Engineer: The target is a TetR family transcriptional regulator from Actinomycetes.

Target sequence: MPRIDAPTIAEHRAHRRRVLLDAARALLVENPHEAPSLTAVAARAGLPRSSVYEYFPSAKDMLLELVQEVLPNWSRRVNAAMDAAGTPGEKVLAYATANLRLVAEGEHALATALIQSVPGDQVDASTQLMHDQMSQPLCAAVEQLGVPDPATTARLISSVVYTASRMIEDGAETSAVDARVRELLAPFLLGHV

Starting minibinder sequence: MTERERRQARAALRALREIGDAEALELARRFEAGEIDVDTFRRRFIAKVVFFGNPPYDEVMRQ

Structure prediction before any mutation:
Amino acid sequence: MPRIDAPTIAEHRAHRRRVLLDAARALLVENPHEAPSLTAVAARAGLPRSSVYEYFPSAKDMLLELVQEVLPNWSRRVNAAMDAAGTPGEKVLAYATANLRLVAEGEHALATALIQSVPGDQVDASTQLMHDQMSQPLCAAVEQLGVPDPATTARLISSVVYTASRMIEDGAETSAVDARVRELLAPFLLGHV
Amino acid sequence: MTERERRQARAALRALREIGDAEALELARRFEAGEIDVDTFRRRFIAKVVFFGNPPYDEVMRQ
């Protein structure tokens, strides 16, 4: 039975690991072009440098754990938005808006910096999973529209979202870009049953 | 480079040229000029195409 008033040793350890990962994320958000050192992370977290090695053998291992948290979180948020939508066309619009919101929050810049900071062979499983978790629901929703070439349609939709994401990162206002994306896609997506 | 790495690099170069934005073209140029190694090239390609359900990811990573 868990303690009501005080955390267990395992709960203290989990909390400190979370604090360190949150510190690493914050440092990377502040400086996307500079991977944080374990020393910088410990200082930000208010923990002794020596104790951080109890949780992560290297900065690379810490950054890999962030990859394994950040990429699935992206997919989860997009899939949740799609799952909440009713029709297949509404699911595709929710897909687009959810992706652009994540970009606007800086999650794309963060994920990009993380993927580039970890050796490729160690990140491949995480990037493959993220890709599958994004492409499979999009393709399924597009197939449910009954269009002649769902694969090509999904590819075109992905390209629109990609271009819109670059506009946002270049300084365009997110709500304005999202409105243009919806104006472009909604007649097609919502006109199909 | 292994033969698999060569196939992936060729496919990635084709995909970057089809994307055609300045970042994509510069990445392709730097790799072909030998300014970045295959692992760096691969990581940057993945970071560019892994999001938004982008089909070039599968086309390259299946090589």

Analyst: All structures and binding effects here are computed predictions, not experimental measurements.

Engineer: The first candidate is p.Asp39Gln, in binder helix 3, where Asp39 hydrogen-bonds to the backbone of target Gly120. Is it predicted to be the better binder?

Analyst: No, it is predicted to be comparable. Gln39 makes no lasting target contact, which suggests that the hydrogen bond contributes little. The starting design remains the incumbent.

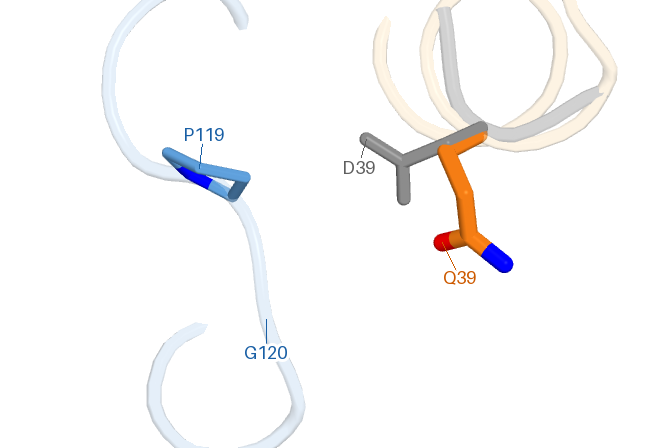
Mutation p.Asp39Gln is shown near target Pro119 and Gly120, with the old side chain gray, the new one orange and target residues blue. These views use one predicted model apiece and draw its polar contacts as dashes; only those that persist from model to model count as bonds in the text.

Engineer: In binder helix 4, Asp58 hydrogen-bonds to and rests against target His131, near the like-charged Asp132. Does p.Asp58Tyr impair binding?

Analyst: Yes, predicted binding is impaired. Tyr58 still touches His131 but lacks the hydrogen bond, which may be worth more than relief from charge repulsion.

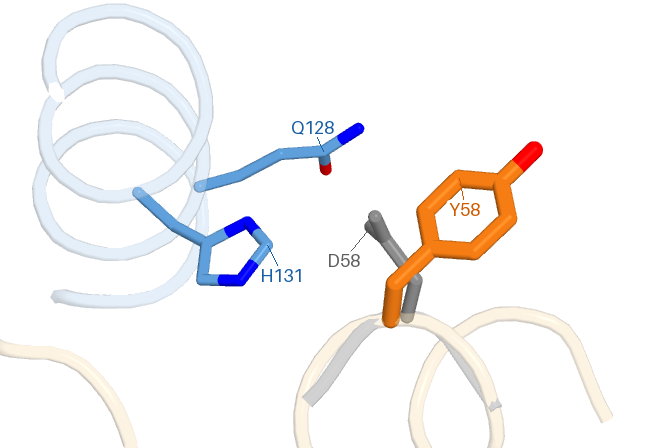
Mutation p.Asp58Tyr is shown beside target Gln128 and His131.

Engineer: Next door, binder Tyr57 hydrogen-bonds to target Thr127 and the Gln128 backbone, and lies against Gln128 and His131. Is p.Tyr57Pro expected to keep, gain or lose binding?

Analyst: It is expected to lose a great deal, and no reliable bound arrangement emerges. Proline removes the aromatic ring and hydroxyl behind those contacts and may also distort helix 4.

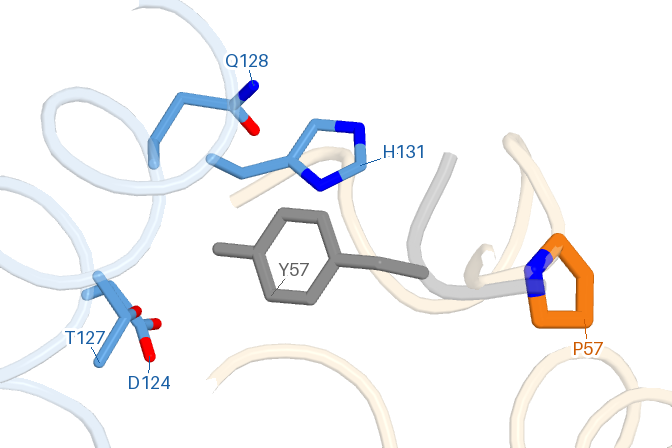
The p.Tyr57Pro variant is overlaid on the earlier pose, near target Asp124, Thr127, Gln128 and His131.

Engineer: Binder Ile46, in helix 3, leans on target Thr127. Is p.Ile46Pro predicted to bind better?

Analyst: No, it is predicted to be far worse, with the binder's placement uncertain. Proline cannot donate a backbone hydrogen bond, so it probably disrupts a helix that supplies much of the interface.

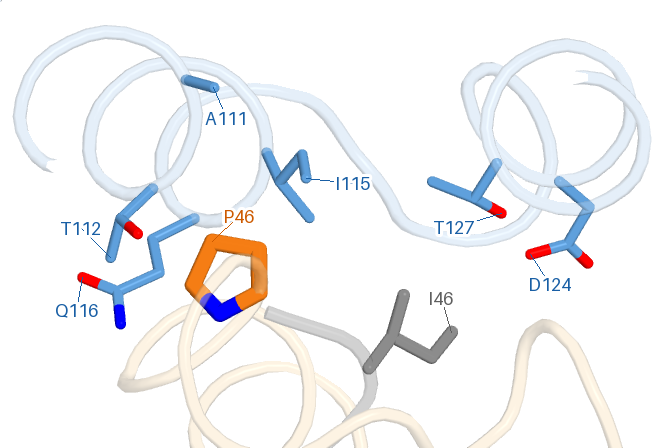
The p.Ile46Pro variant is overlaid on the earlier pose, with target residues including Ile115 and Thr127.

Engineer: Binder Ile19, in helix 1, only grazes target Tyr162. Does p.Ile19Leu impair binding?

Analyst: No, it improves predicted binding and becomes the incumbent. Leu19 and binder Asp21 now both pack against Tyr162, although the Asp39 hydrogen bond and binder Ala47's contact with target Gln116 disappear. Leucine branches farther from the backbone than isoleucine, which probably helps it reach the ring.

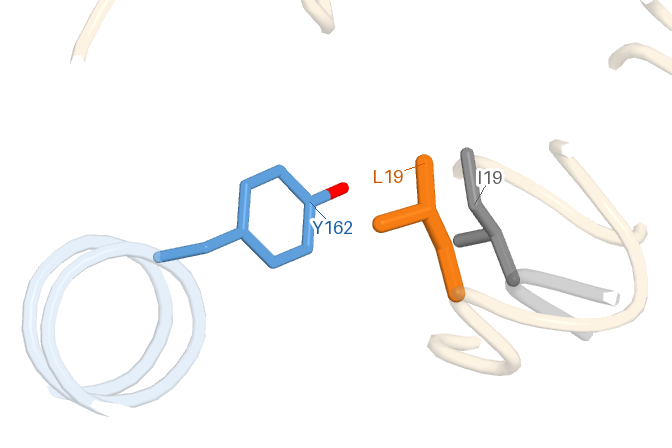
Mutation p.Ile19Leu is shown beside target Tyr162.

Engineer: Binder Val50, in helix 3, touches target Thr127, Met130 and His131, while binder Tyr57 hydrogen-bonds to Thr127 and the Gln128 backbone. Should p.Val50Asn + p.Tyr57Phe keep, gain or lose binding?

Analyst: A large loss is predicted, with no dependable docking. Asparagine puts a polar amide beside a methionine, and phenylalanine lacks tyrosine's hydrogen-bonding hydroxyl. Either or both could be responsible.

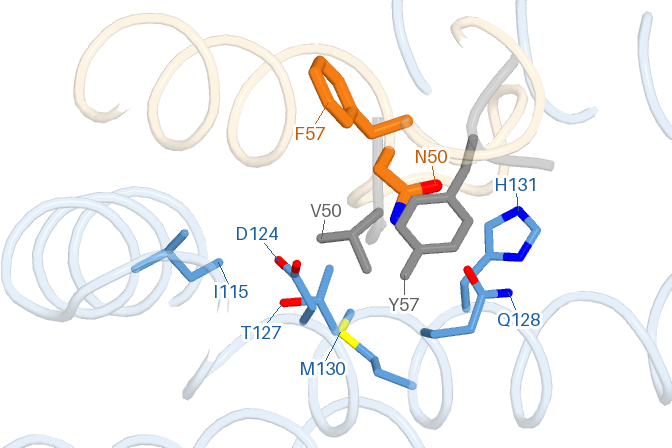
Mutations p.Val50Asn + p.Tyr57Phe are shown with target residues including Thr127, Gln128, Met130 and His131.

Engineer: Asn54, in a binder loop, brushes target His131, Ser158 and Tyr162. Is p.Asn54Tyr predicted to be the better binder?

Analyst: No, the prediction is comparable, so the incumbent stays. Tyr54 only skims the target. Binder Lys48 and Pro56 gain packing, while binder Tyr57 loses its hydrogen bonds and Phe52 loses touch with target Asn99. These changes may cancel out.

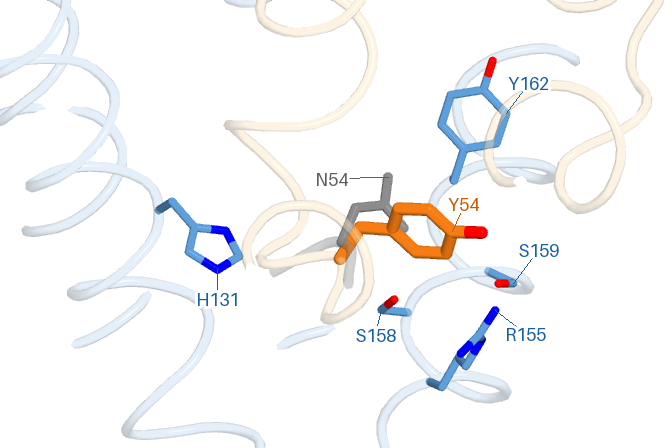
Mutation p.Asn54Tyr is shown near target His131, Arg155, Ser158, Ser159 and Tyr162.

Engineer: In helix 3, binder Arg43 hydrogen-bonds to the target's Gln116 backbone and touches Gln116 and Gly120, while binder Val50 meets Thr127, Met130 and His131. Does p.Arg43Lys + p.Val50Phe impair binding?

Analyst: Yes, predicted binding is severely impaired. Yet Lys43 bonds to the backbones of target Gln116 and Val118, and Phe50 reaches target Leu71, Ile115, Thr127 and Met130. These contacts do not explain the loss, and neither mutation can be singled out.

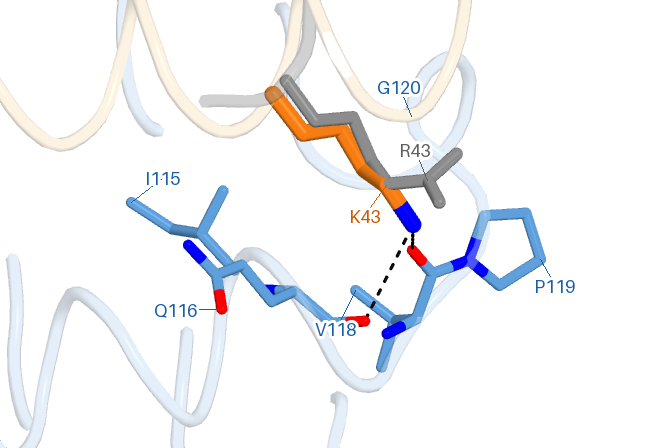
Mutation p.Arg43Lys is shown with target residues including Ile115, Gln116, Val118 and Gly120.

Engineer: Binder Val49, in helix 3, has only glancing contact with target His131. Is p.Val49Leu expected to keep, gain or lose binding?

Analyst: It is expected to gain, and Leu49 joins Leu19 in the incumbent. Leu49 has no persistent target contact, but binder Ile46, Ala47 and Pro56 gain packing against target Ile115, Gln116 and Arg155, respectively, while some other contacts lapse. The benefit may be indirect, through how helix 3 settles.

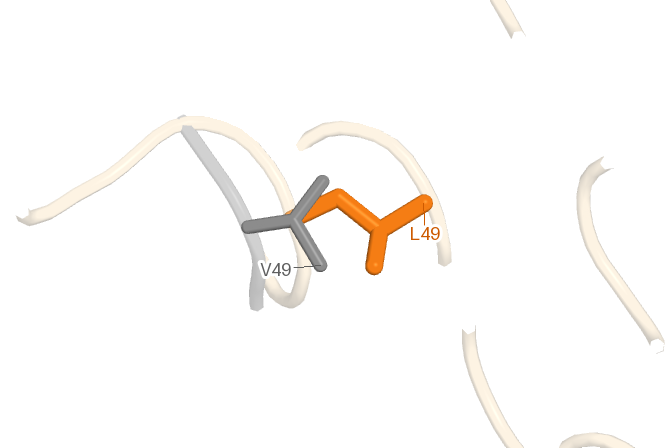
Mutation p.Val49Leu is shown with no target residue close enough to draw.

Engineer: In this incumbent, binder Asn54 lightly touches target His131 and Ser158. Is p.Asn54Tyr predicted to be better here?

Analyst: No, it is predicted to be far worse. Tyr54 rests on target Ser159 and some contacts form elsewhere, but binder Asp21, Ala47 and Phe52 lose packing against target Arg166, Gln116 and Trp74, respectively. The same mutation is neutral with Val49, so room for the ring may depend on how the binder is seated.

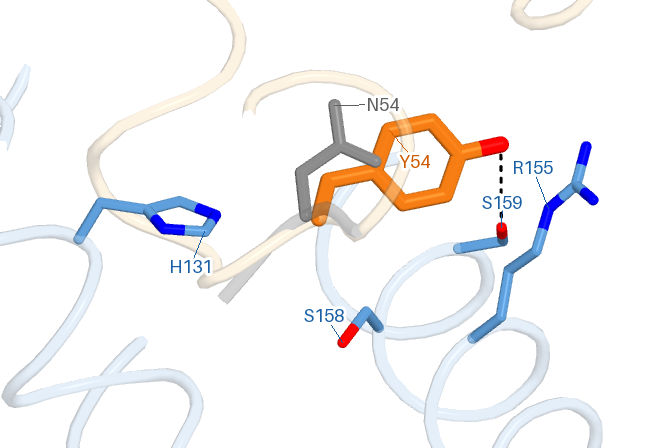
Mutation p.Asn54Tyr is shown near target His131, Arg155, Ser158 and Ser159.

Engineer: Binder Glu18, in helix 1, forms a salt bridge with target Arg155. Binder Lys48, in helix 3, hydrogen-bonds to target Tyr162 near the like-charged Arg166. Does p.Glu18Asp + p.Lys48Trp impair binding?

Analyst: Yes, greatly, according to the prediction. The shorter Asp18 loses the bridge, and Trp48 lies against Tyr162 and Arg166 without the hydrogen bond. Binder Phe52 also loses its backbone bonds to target Tyr95 and Ser158. Lost polar contacts are a plausible cause, though each mutation's share is unclear.

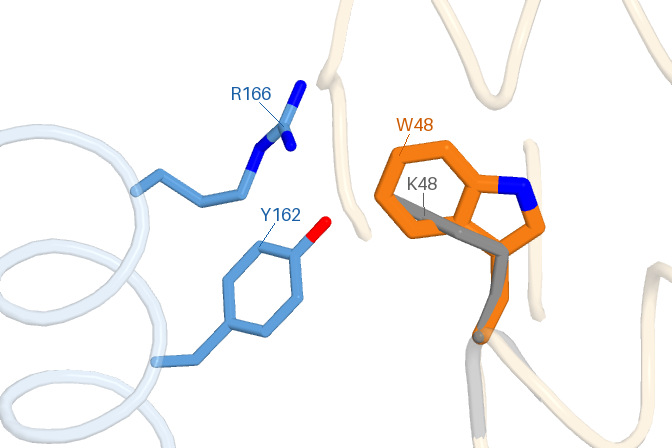
Mutation p.Lys48Trp is shown beside target Tyr162 and Arg166.

Engineer: Binder Glu18 pairs with target Arg155, and binder Asp58 now hydrogen-bonds to target Gln128 and His131. Should p.Glu18Ser + p.Asp58Phe keep, gain or lose binding?

Analyst: It is expected to lose heavily. Ser18 has no stable target partner, and Phe58 touches target Thr127, Gln128 and His131 without hydrogen bonding. The new packing apparently cannot make up for removing both carboxylates.

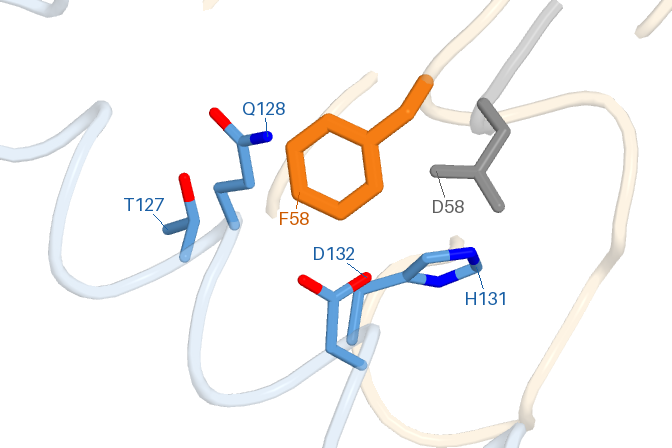
Mutation p.Asp58Phe is shown near target Thr127, Gln128, His131 and Asp132.

Engineer: In helix 3, binder Arg44 rests on target Gln116, and binder Ala47 sits against Thr112, Ile115 and Gln116. Is p.Arg44Phe + p.Ala47Ser predicted to be the better binder?

Analyst: Yes, it is predicted to be better, and both mutations enter the incumbent. Phe44 lies against Gln116, while Ser47 keeps alanine's contacts and adds a hydrogen bond to Gln116. A flat ring and a small hydroxyl may both suit that glutamine's amide, but the credit belongs to the pair.

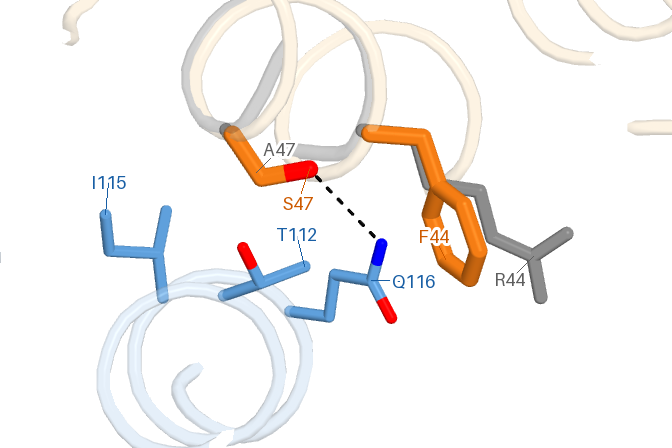
Mutations p.Arg44Phe + p.Ala47Ser are shown with target Thr112, Ile115 and Gln116.

Engineer: Binder Arg43 still touches target Gln116 and hydrogen-bonds to its backbone. Does p.Arg43Leu impair binding?

Analyst: Yes, predicted binding falls sharply, and no trustworthy complex emerges. Leucine's side chain cannot donate a hydrogen bond, so arginine's long polar reach probably helps hold helix 3 on the target.

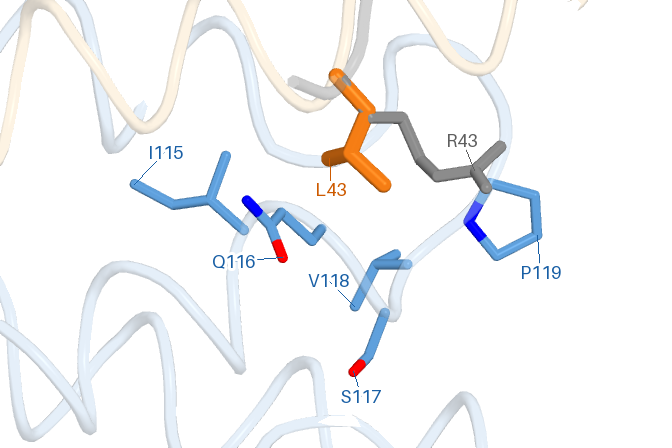
The p.Arg43Leu variant is overlaid on the earlier pose, beside target Ile115 through Pro119.

Engineer: Binder Ile46 now nestles against target Ile115 and Thr127. Is p.Ile46Tyr expected to keep, gain or lose binding?

Analyst: A large loss is expected. Tyr46 holds no consistent target contact, and binder Asp58 loses its bond to target Gln128. Tyrosine probably fits poorly in a space suited to a compact hydrophobic side chain.

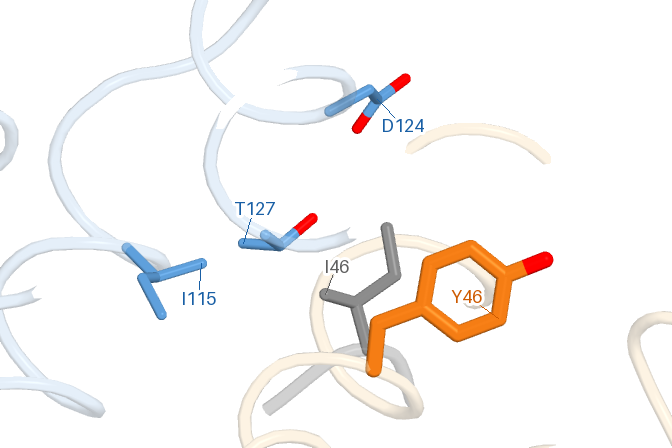
Mutation p.Ile46Tyr is shown near target Ile115, Asp124 and Thr127.

Engineer: Binder Glu23, in helix 2, forms a salt bridge with target Arg166, and binder Asp58 bonds to target Gln128 and His131. Is p.Glu23Asp + p.Asp58Ile predicted to bind better?

Analyst: No, it is predicted to be far worse. Asp23 keeps the bridge, whereas Ile58 touches His131 without hydrogen bonds. Given the p.Asp58Tyr result, position 58 is the likelier cause, although Asp23 may contribute.

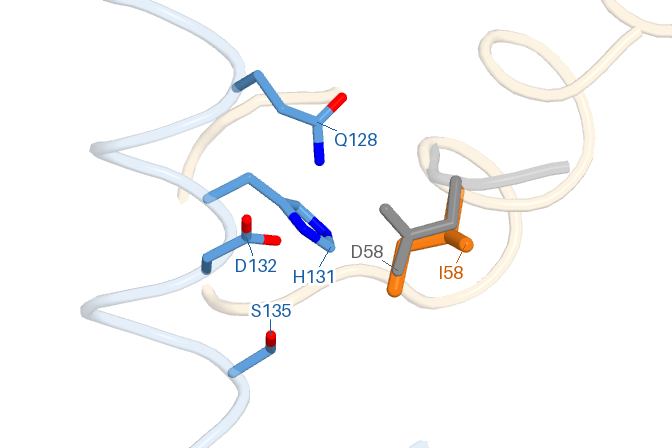
Mutation p.Asp58Ile is shown near target Gln128, His131, Asp132 and Ser135.

Engineer: Binder Leu19 sits against target Tyr162. Does p.Leu19Phe impair binding?

Analyst: Yes, modelled binding is impaired. Phe19 also meets Tyr162, so the contacts alone do not explain it. Leucine's shape may simply fit better than either isoleucine or a rigid ring.

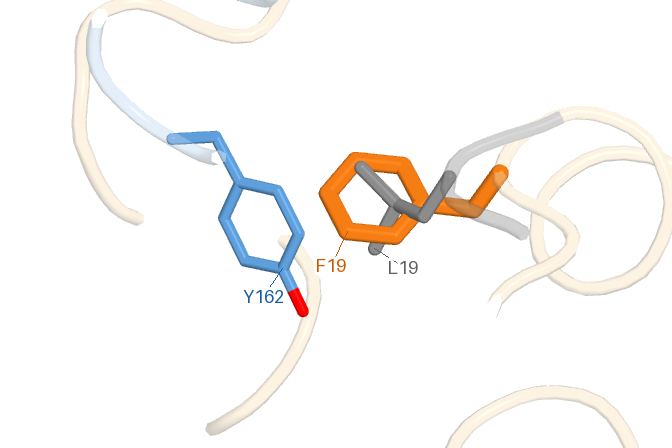
Mutation p.Leu19Phe is shown beside target Tyr162.

Engineer: Which design is best overall?

Analyst: The incumbent carrying p.Ile19Leu + p.Arg44Phe + p.Ala47Ser + p.Val49Leu. It is predicted to bind far better than the starting design, with a confidently modelled interface.

Final sequence: MTERERRQARAALRALRELGDAEALELARRFEAGEIDVDTFRRFFISKLVFFGNPPYDEVMRQ

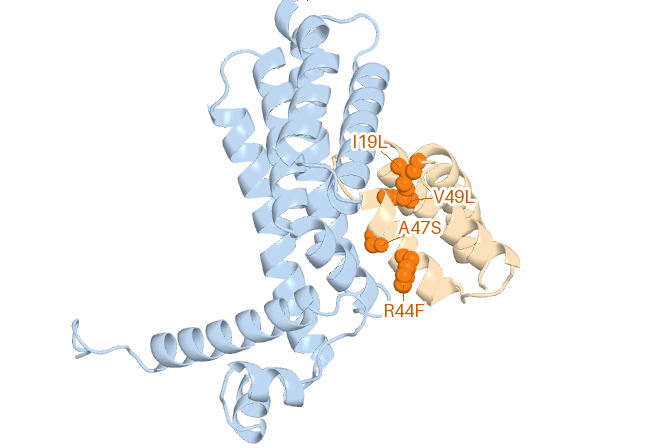
The final complex is shown with the target pale blue, the binder pale orange and side chains that differ from the start as orange spheres.

Engineer: What does this target want from a binder?

Analyst: The predictions favor well-fitted hydrophobic packing bordered by polar contacts. Binder Phe51 and Phe52 sit among target residues including Trp74 and His108, though no candidate tests them. Beside them, compact Ile46 and Val50 cover target Ile115, Thr127 and Met130. Leucine is favored at binder position 19, against target Tyr162, and at 49, where it seems to act indirectly.

Around target Gln116, the predictions favor Arg43 for its bond to the backbone, plus the pair of aromatic Phe44 and small, polar Ser47. Binder Tyr57 and Asp58 supply hydrogen bonds to target Thr127, Gln128 and His131, as binder Asp21 and Lys48 do to Tyr162. Binder Glu18, Glu23 and Arg42 complement the charges of target Arg155, Arg166 and Asp124, though no candidate isolates their value.

The predictions disfavor proline at binder positions 46 and 57, aromatic bulk at 19 and 46, and hydrophobic replacements for the hydrogen-bonding side chains at 43 and 58. Tyrosine at 54 is also best avoided, since it is neutral in one background and very costly in another.